# Designing an antibody Fv against a Clostridium DUF6877 family protein

The target was a DUF6877 family protein from Clostridium, with this sequence: MNKQEKIIQIENIDDLINYSDRVPTVILQDVEKRIGDYLAMGGSYNDPYLKQQFRFINNYFKRYGITEK

Starting Fv, numbered sequentially along each chain: VH: QVQLVQSGGEVKKPGASVKVSCKASGYNLLLYEISWVRQAPGQGLEWMGWIHEGFKAKNYEQKFQGRVTMTTDTSTGTAYMELRSLTSDDTAVYYCARLNPDFLYAGYTGGIDVWGQGTTVTVSS VL: DIQLTQSPDSLAVSLGERATINCKSSQSLYDSDNKINYLAWYQQKPGQPPKLLIYWASTRASGVPDRFSGSGSGTDFTLTISSLQAEDVAVYYCQQNLNAYETFGGGTKVDIK

Here is the predicted structure of the unmutated complex.
């Protein structure tokens, strides 16, 4: 796969911010609330729970062929 | 309650077009992929394509490319499927259906959990 | 493209006996990234839309009785009804959703013997 066809991968919060315009607003809001609630309860940015939220978005990108521009 | 309610049955002549509506209620149409599946009399299920309005994504089965258009109207929460250049082979019950995303493994892989009641389209000369 | 072949085309089973339906895929339905087989099973009764029974090969959908179970991996999958009830008379379909296409099997009609 060349750079034009590389499927977007979210690996951290910075990636989520950088690609937020590629995620439908209602889906993004749901993910952001889940992450925010988790961190407020004492969770960490490096915990598996955050990676699960990123995988959730990445599976959408894979299915719908959402690539880097 | 989550529902997909389809428009009523239609009788068409060969060469005409049909546009079936599918009104979503009880959930946000922008969140879910909607598939269109048909079933000819006495036959199995045949996938026609899907649309996801939130991602602005569509995919049509090859045999329907050029004859089918799937759209949505987000102001009414309604999905549409238009099939053109009808022949008697297009006589079938047409279903709209929602693909269920499992939030642990998202990507619309949890199967089709909500089906419309079906719309019978009869194409006869 | 992925083809699904169901067998048998029809079967008749006595009340309370086991019904077994097979679905074979032309390609593996296993996704190693998510560790999921993207295979679902549906029940369709006359005059009704299909109803989801099983997804991810073996996960029972909400509200589906325990007598329905799915098994298999890769290319070979099975739907089992452990003790057939009268309300289980229907046509059963497998479906793959691994790629951007949603392929259905040809269906298996289950009747009371």
């Amino acid at each position: 796969m060349n750079k034009q066809e590389k499927i977007i991968q979210i690996e951290n919060i910075d990636d989520l911010i950088n690609y937020s315009d590629r995620v439908p607003t209602v889906i993004l809001q749901d993910v952001e609330k889940r992450i925010g609630d988790y961190l407020a309860m004492g969770g960490s940015y490096n915990d598996p729970y955050l990676k699960q939220q990123f995988r959730f978005i990445n599976n959408y990108f894979k299915r719908y062929g959402i690539t880097e521009k | 309650q989550v529902q997909l309610v389809q428009s009523g049955g239609e009788v068409k002549k060969p060469g005409a077009s049909v546009k079936v509506s599918c009104k979503a209620s009880g959930y946000n149409l922008l969140l879910y992929e909607i598939s269109w599946v048909r079933q000819a009399p006495g036959q199995g299920l045949e996938w026609m394509g899907w649309i996801h309005e939130g991602f602005k994504a569509k995919n049509y089965e090859q045999k329907f490319q050029g004859r089918v258009t799937m759209t949505t109207d987000t102001s009414t929460g309604t999905a549409y499927m238009e099939l053109r250049s009808l022949t008697s082979d297009d006589t079938a019950v047409y279903y709209c259906a929602r693909l269920n995303p499992d939030f642990l493994y998202a990507g619309y892989t949890g199967g089709i959990d909500v089906w419309g009641q079906g719309t019978t389209v009869t194409v006869s000369s | 493209d992925i083809q699904l072949t169901q067998s048998p085309d029809s079967l008749a089973v006595s009340l309370g006996e086991r019904a077994t339906i097979n679905c074979k895929s032309s390609q593996s339905l296993y996704d190693s990234d998510n560790k999921i087989n993207y295979l679902a099973w549906y029940q369709q009764k006359p005059g009704q839309p299909p109803k989801l029974l099983i997804y991810w090969a073996s996960t029972r959908a909400s509200g589906v009785p325990d007598r329905f179970s799915g098994s298999g991996s890769g290319t070979d999958f099975t739907l089992t009804i452990s003790s057939l009830q009268a309300e289980d008379v229907a046509v059963y379909y497998c479906q793959q959703n691994l790629n951007a296409y949603e392929t259905f099997g040809g269906g298996t009609k289950v009747d009371i013997k």

None of these binders was made or assayed, so all structures and binding effects are predictions.

## 1. Light p.Asp33Gly

In the presence of light p.Asp33Gly, predicted binding appeared unaffected. Asp33, in CDR-L1, had formed a salt bridge with target Lys62, whereas glycine made no lasting contact. The bridge seemed dispensable, perhaps because light Asp31 also paired with that lysine. The starting design remained the best design so far.

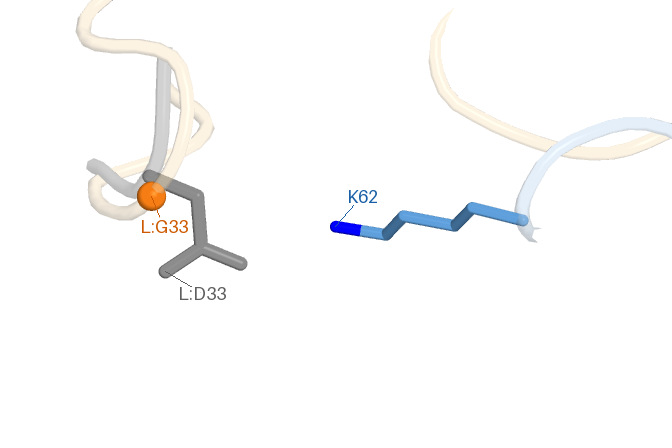
Light p.Asp33Gly beside target Lys62, with the old side chain in gray, the new in orange and target residues in blue. The close-ups each come from a single predicted structure, whose polar contacts are dashed; the description keeps to bonds found in a majority of the models.

## 2. Heavy p.His52Tyr

With heavy p.His52Tyr, the predicted affinity for the target fell. His52, in CDR-H2, had rested against target Tyr64, and tyrosine reached both Tyr64 and Tyr60. The added contact was no guarantee of a better fit, and the site may have suited the shape or polarity of histidine's compact ring. Histidine was kept.

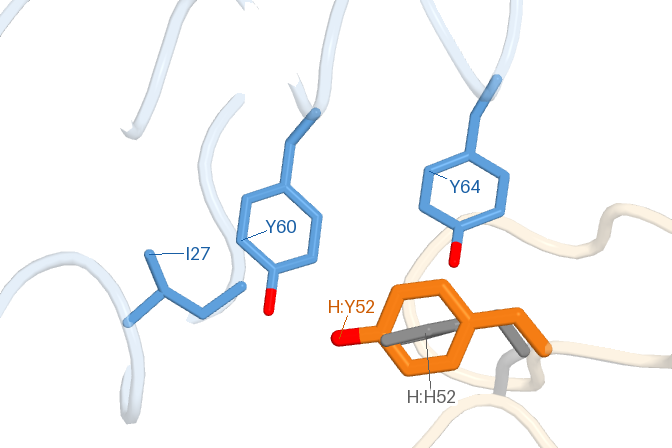
Heavy p.His52Tyr with target Ile27, Tyr60 and Tyr64.

## 3. Heavy p.Asn28Asp/p.Tyr105Ile

The heavy p.Asn28Asp/p.Tyr105Ile mutant was predicted to be affinity-neutral. Position 28, in CDR-H1, only grazed target Val26 as either residue. In CDR-H3, Tyr105 had brushed target Arg55 and Asn59, while isoleucine held no consistent contact. Elsewhere, heavy Glu33 settled against target Tyr64, and the backbone of heavy Phe103 gained a hydrogen bond to target Arg34. Both replaced positions looked peripheral, although opposing effects could have cancelled. Neither replacement was adopted.

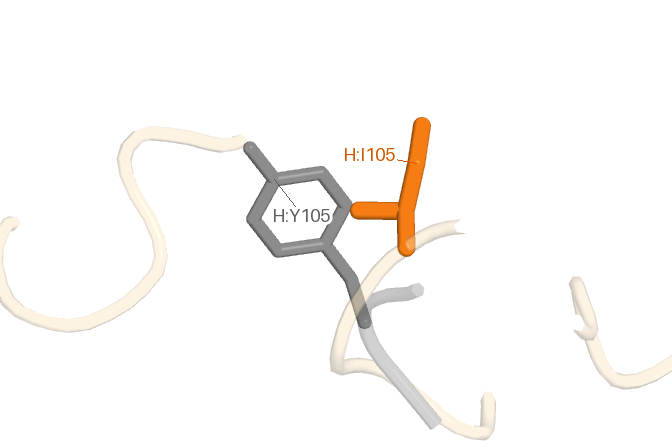
Heavy p.Tyr105Ile, with the old binder laid onto the new pose and no target residue near enough to draw.

## 4. Heavy p.Phe55Ile

The heavy p.Phe55Ile mutant seemed, in the model, to bind less strongly than the best design so far. Phe55, in CDR-H2, had nestled among target Pro24, Ile27, Tyr60, Phe61, Tyr64 and Ile66. Isoleucine retained only Pro24, Tyr60 and Tyr64. Heavy Ala57 also lost touch with target Tyr64, though light Asn97 gained a backbone hydrogen bond to target Arg63. This hydrophobic patch probably needed a broad aromatic ring to cover it, and phenylalanine stayed.

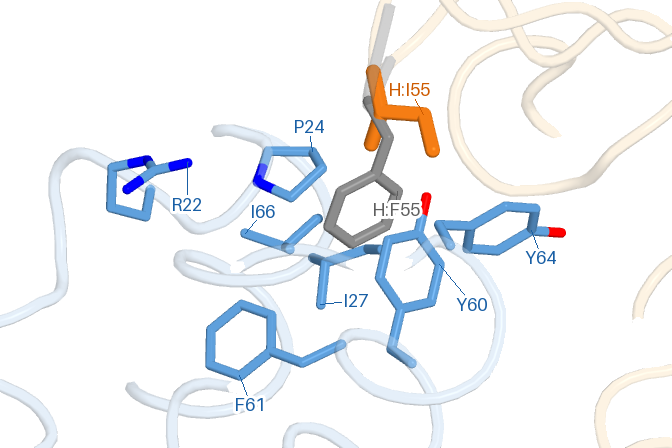
Heavy p.Phe55Ile with target Arg22, Pro24, Ile27, Tyr60, Phe61, Tyr64 and Ile66.

## 5. Heavy p.Phe103Pro

Heavy p.Phe103Pro strengthened predicted binding. Phe103, in CDR-H3, had leaned on target Arg34 and Phe56. Proline made no persistent contact of its own, but nearby heavy Pro101 now lay against target Tyr60. Proline restricts the backbone, so it may have favored a loop shape that fitted the target better, outweighing the lost aromatic contacts. This mutant became the best design so far.

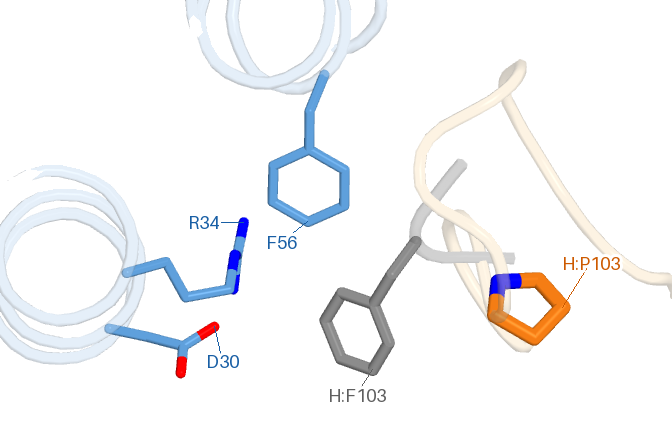
Heavy p.Phe103Pro with target Asp30, Arg34 and Phe56.

## 6. Heavy p.Asn28His/p.Tyr108Ile

With heavy p.Asn28His/p.Tyr108Ile included, the binder was expected to underperform the best design so far. Histidine at position 28 gave up a faint contact with target Val26. Tyr108, in CDR-H3, had lain against target Asn59, Tyr60 and Arg63 and hydrogen-bonded to that arginine, whereas isoleucine touched only Asn59. The salt bridge from light Asp33 to target Lys62 also disappeared. Losing tyrosine's reach and hydrogen bonding was a plausible cause, but this mutant could not separate the two replacements. Both were dropped.

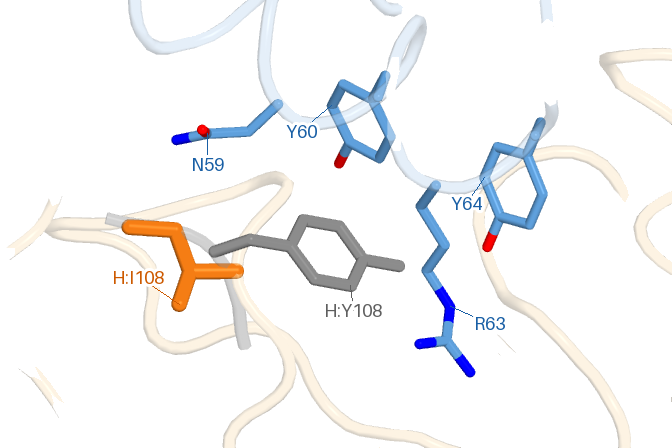
Heavy p.Tyr108Ile with target Asn59, Tyr60, Arg63 and Tyr64.

## 7. Heavy p.Asp102Trp

In the presence of heavy p.Asp102Trp, modelled binding appeared diminished. Asp102, in CDR-H3, had sat against target Phe56. Tryptophan might have looked a natural partner for that ring, yet it found no stable contact. Its bulk may have been hard to accommodate between heavy Pro101 and Pro103, where the loop had little freedom to adjust. Aspartate was retained.

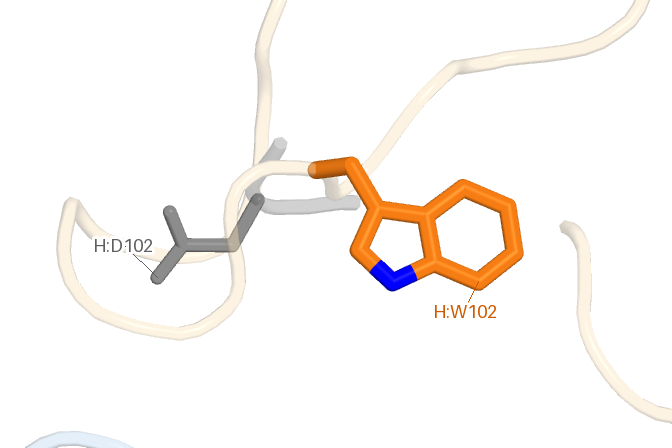
Heavy p.Asp102Trp, with the old binder laid onto the new pose and no target residue within drawing range.

## 8. Heavy p.His52Tyr

With heavy p.His52Tyr, now in the design carrying heavy Pro103, the predicted affinity fell sharply. Histidine had touched target Tyr64, while tyrosine spread across Ile27, Tyr60 and Tyr64. The longer reach again came with a poorer result, which the contacts alone did not explain. The replacement was discarded.

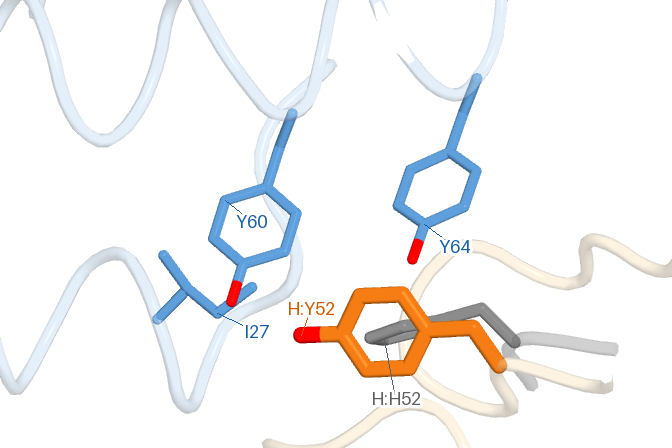
Heavy p.His52Tyr shown with target Ile27, Tyr60 and Tyr64.

## 9. Light p.Asp33Gln

Light p.Asp33Gln came out as affinity-neutral in the prediction. Glutamine exchanged the salt bridge with target Lys62 for a hydrogen bond to target Gln9, and heavy Pro101 lost its contact with target Tyr60. Together with the glycine mutant, this suggested that light position 33 did not need a negative charge. The best design so far was unchanged.

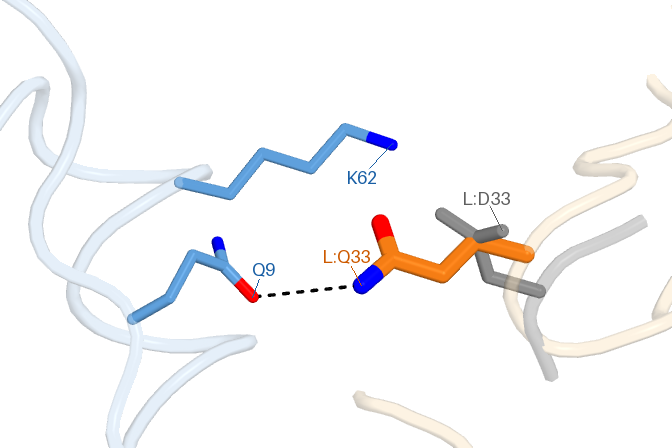
Light p.Asp33Gln with target Gln9 and Lys62.

## 10. Heavy p.Phe55Asp

The heavy p.Phe55Asp mutant was predicted to bind far less strongly than the best design so far. Phenylalanine had covered target Pro24, Ile27, Tyr60, Phe61 and Tyr64. With aspartate, the complex could not be modelled reliably, so its new contacts were unknown. Burying a carboxylate against nonpolar side chains costs it its water without supplying a charged partner, which probably made this more damaging than isoleucine. Phenylalanine stayed.

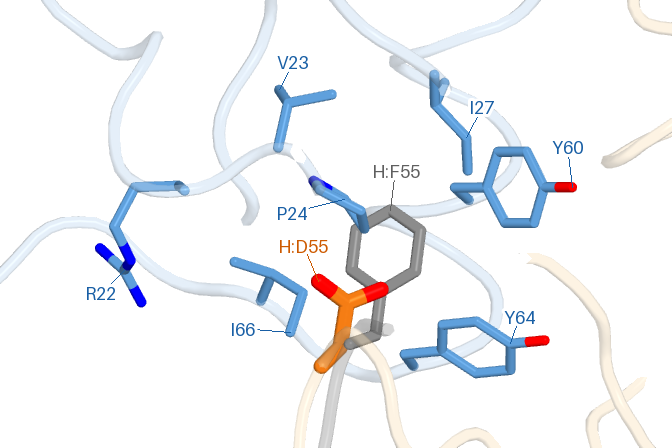
Heavy p.Phe55Asp, laid onto the earlier design's pose, with target Arg22, Val23, Pro24, Ile27, Tyr60, Tyr64 and Ile66.

## 11. Heavy p.Ala57Val

Heavy p.Ala57Val strengthened computed binding. This CDR-H2 position touched target Tyr64 before and after, but valine offered the ring more nonpolar surface. CDR-H3 also gained contacts: the backbones of heavy Ala106 and Gly107 hydrogen-bonded to target Arg55 and Asn59, respectively, and heavy Tyr108 came to rest on Arg55. A snugger fit at Tyr64 may have helped seat the rest of the binder. Valine joined heavy Pro103 in the best design so far.

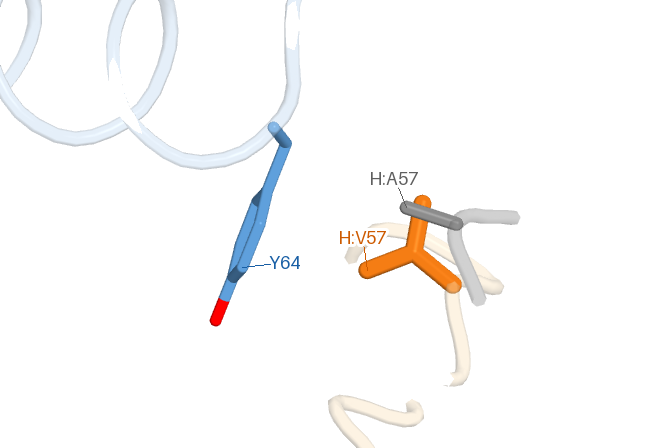
Heavy p.Ala57Val beside target Tyr64.

## 12. Heavy p.Leu31Met/p.Thr109Ser

Carrying heavy p.Leu31Met/p.Thr109Ser, the binder was expected to outbind the best design so far. Leu31, in CDR-H1, had contacted target Val26 and Ile27, with a backbone hydrogen bond to target Tyr60. The longer, more flexible methionine preserved these and extended to target Asp30. Position 109, in CDR-H3, had no regular contact as threonine or serine. Methionine's reach offered one explanation, but serine could have acted through loop shape, so neither could be credited alone. Both were carried forward.

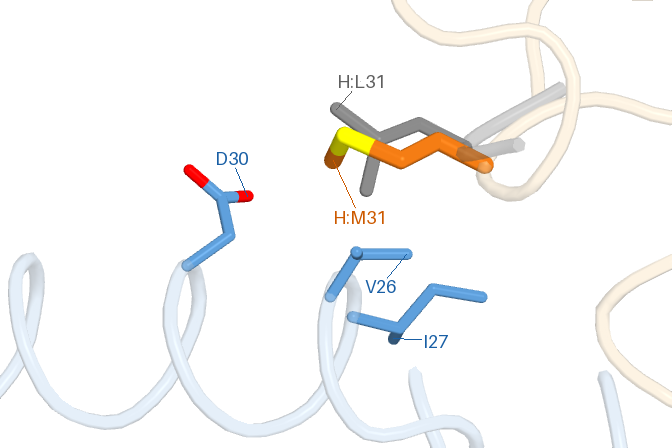
Heavy p.Leu31Met with target Val26, Ile27 and Asp30.

## 13. Heavy p.Tyr108Ile

In the presence of heavy p.Tyr108Ile alone, predicted binding appeared diminished. In this design Tyr108 had rested on target Arg55 and hydrogen-bonded to it, while isoleucine met only target Asn59. Heavy Met31 lost its contact with target Asp30 and its backbone bond to Tyr60, and heavy Pro101 left target Phe56. New contacts from heavy Ala106 to target Phe56 and from light Ala100 to target Arg63 apparently did not compensate.

This mutant isolated a replacement from mutant 6. In both settings tyrosine had engaged an arginine, suggesting that a ring able to hydrogen-bond suited this position. Tyrosine was kept.

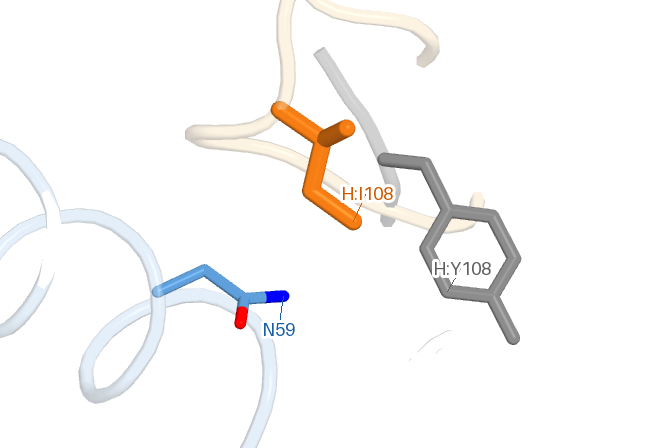
Heavy p.Tyr108Ile with target Asn59, the old binder laid onto the new pose.

## 14. Heavy p.Trp50Ile

With heavy p.Trp50Ile, the predicted affinity stayed about where it was. Trp50, in CDR-H2, had pressed against target Tyr64, which isoleucine only skimmed. Light Ala100, however, gained contacts with target Arg63 and Tyr64, possibly making up for the missing ring. The replacement was not adopted.

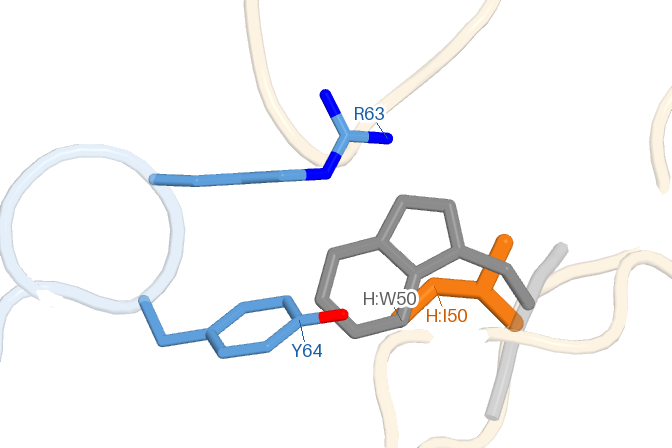
Heavy p.Trp50Ile with target Arg63 and Tyr64.

## 15. Heavy p.His52Leu

The prediction for heavy p.His52Leu was strongly affinity-reducing. Leucine contacted target Tyr60 and Tyr64, just as histidine did in this design. However, heavy Phe55 lost its hold on Tyr64, and the hydrogen bond from light Asn97 to target Arg63 gave way to a backbone one. Since both tyrosine and leucine fared poorly, neither aromatic nor hydrophobic character seemed sufficient here. Histidine's small, flat, polar ring may have fitted in a way that also supported its neighbors, and it was retained.

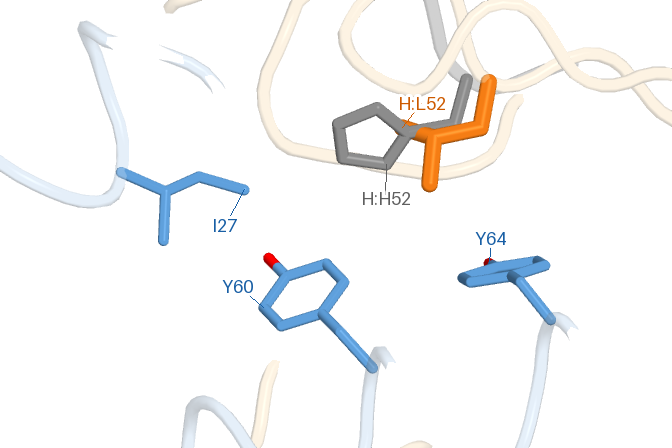
Heavy p.His52Leu with target Ile27, Tyr60 and Tyr64.

## 16. Heavy p.Ala106Trp

The heavy p.Ala106Trp mutant seemed, by computation, to bind about as strongly as the best design so far. Ala106, in CDR-H3, had used its backbone to hydrogen-bond to target Arg55. Tryptophan lost that bond and made only glancing contacts with target Gln52, Arg55 and Asn59. This polar surface apparently had room for a large ring but no pocket to reward it. Alanine stayed.

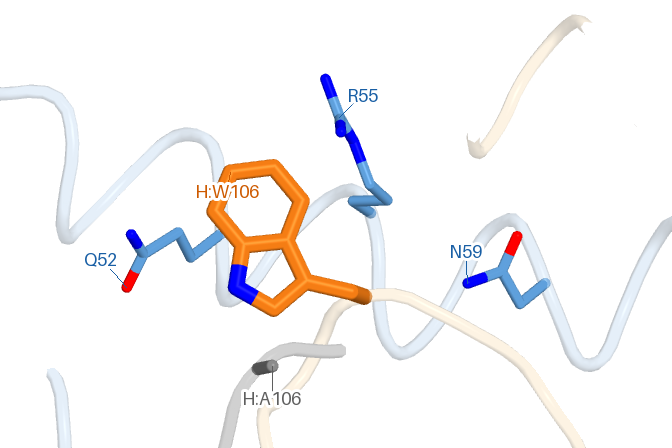
Heavy p.Ala106Trp with target Gln52, Arg55 and Asn59, the old binder laid onto the new pose.

## 17. Light p.Asn97Phe

Light p.Asn97Phe weakened predicted binding. Asn97, in CDR-L3, had hydrogen-bonded to target Arg63, whereas phenylalanine could do so only through its backbone. The arginine probably preferred a small polar partner to a bulky nonpolar one. Asparagine was kept.

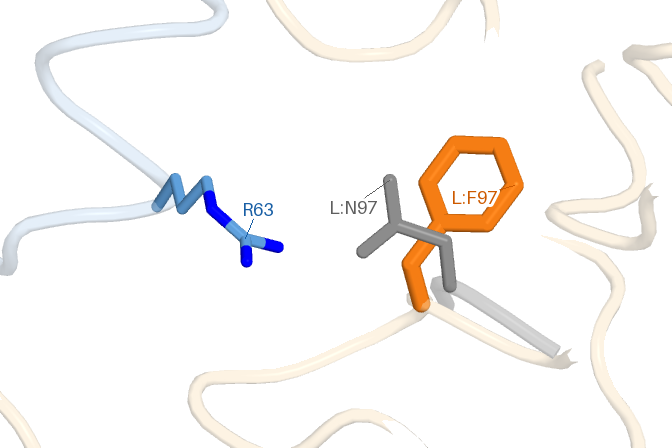
Light p.Asn97Phe beside target Arg63.

## The resulting design

The best design overall was mutant 12, carrying heavy p.Leu31Met/p.Ala57Val/p.Phe103Pro/p.Thr109Ser and the original light chain. It was predicted to bind far better than the starting Fv, and its interface was modelled with confidence.

Its sequence was: VH: QVQLVQSGGEVKKPGASVKVSCKASGYNLLMYEISWVRQAPGQGLEWMGWIHEGFKVKNYEQKFQGRVTMTTDTSTGTAYMELRSLTSDDTAVYYCARLNPDPLYAGYSGGIDVWGQGTTVTVSS VL: DIQLTQSPDSLAVSLGERATINCKSSQSLYDSDNKINYLAWYQQKPGQPPKLLIYWASTRASGVPDRFSGSGSGTDFTLTISSLQAEDVAVYYCQQNLNAYETFGGGTKVDIK

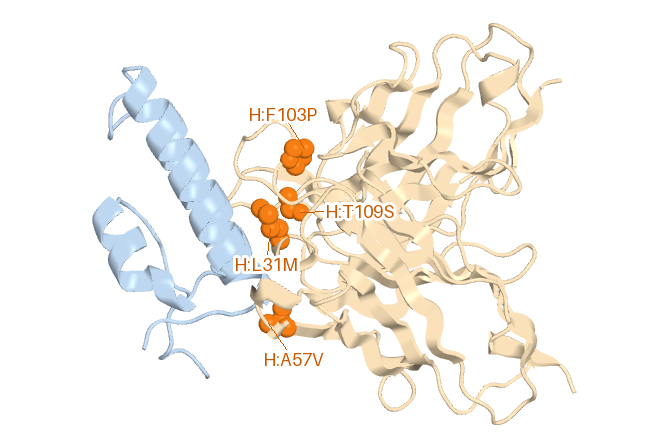
The whole final complex, with the target pale blue, the binder pale orange and side chains that differ from the start as orange spheres.

## What the target wanted from a binder

The predictions favored close coverage of the hydrophobic patch around target Ile27, Tyr60 and Tyr64. That meant an aromatic phenylalanine at heavy 55, histidine at heavy 52, and valine over alanine at heavy 57. Methionine at heavy 31 covered target Val26, Ile27 and Asp30, though it was favored only in company with heavy Ser109.

In CDR-H3, they favored proline at heavy 103, tyrosine at heavy 108 against target Arg55, and aspartate at heavy 102, which in the final model touched target Phe56 and formed a salt bridge with Arg34. Target Arg63 was met by polar partners: asparagine was preferred at light 97, while heavy Glu33 and light Glu102 supplied salt bridges that were never tested by replacement. Light 33, heavy 50 and heavy 106 tolerated the replacements tried without predicted gain.

The predictions argued against a smaller or charged side chain at heavy 55, tyrosine or leucine at heavy 52, tryptophan at heavy 102, and nonpolar replacements for the arginine partners at heavy 108 and light 97. Throughout, they appeared to favor a well-fitting side chain over one that simply touched more of the target.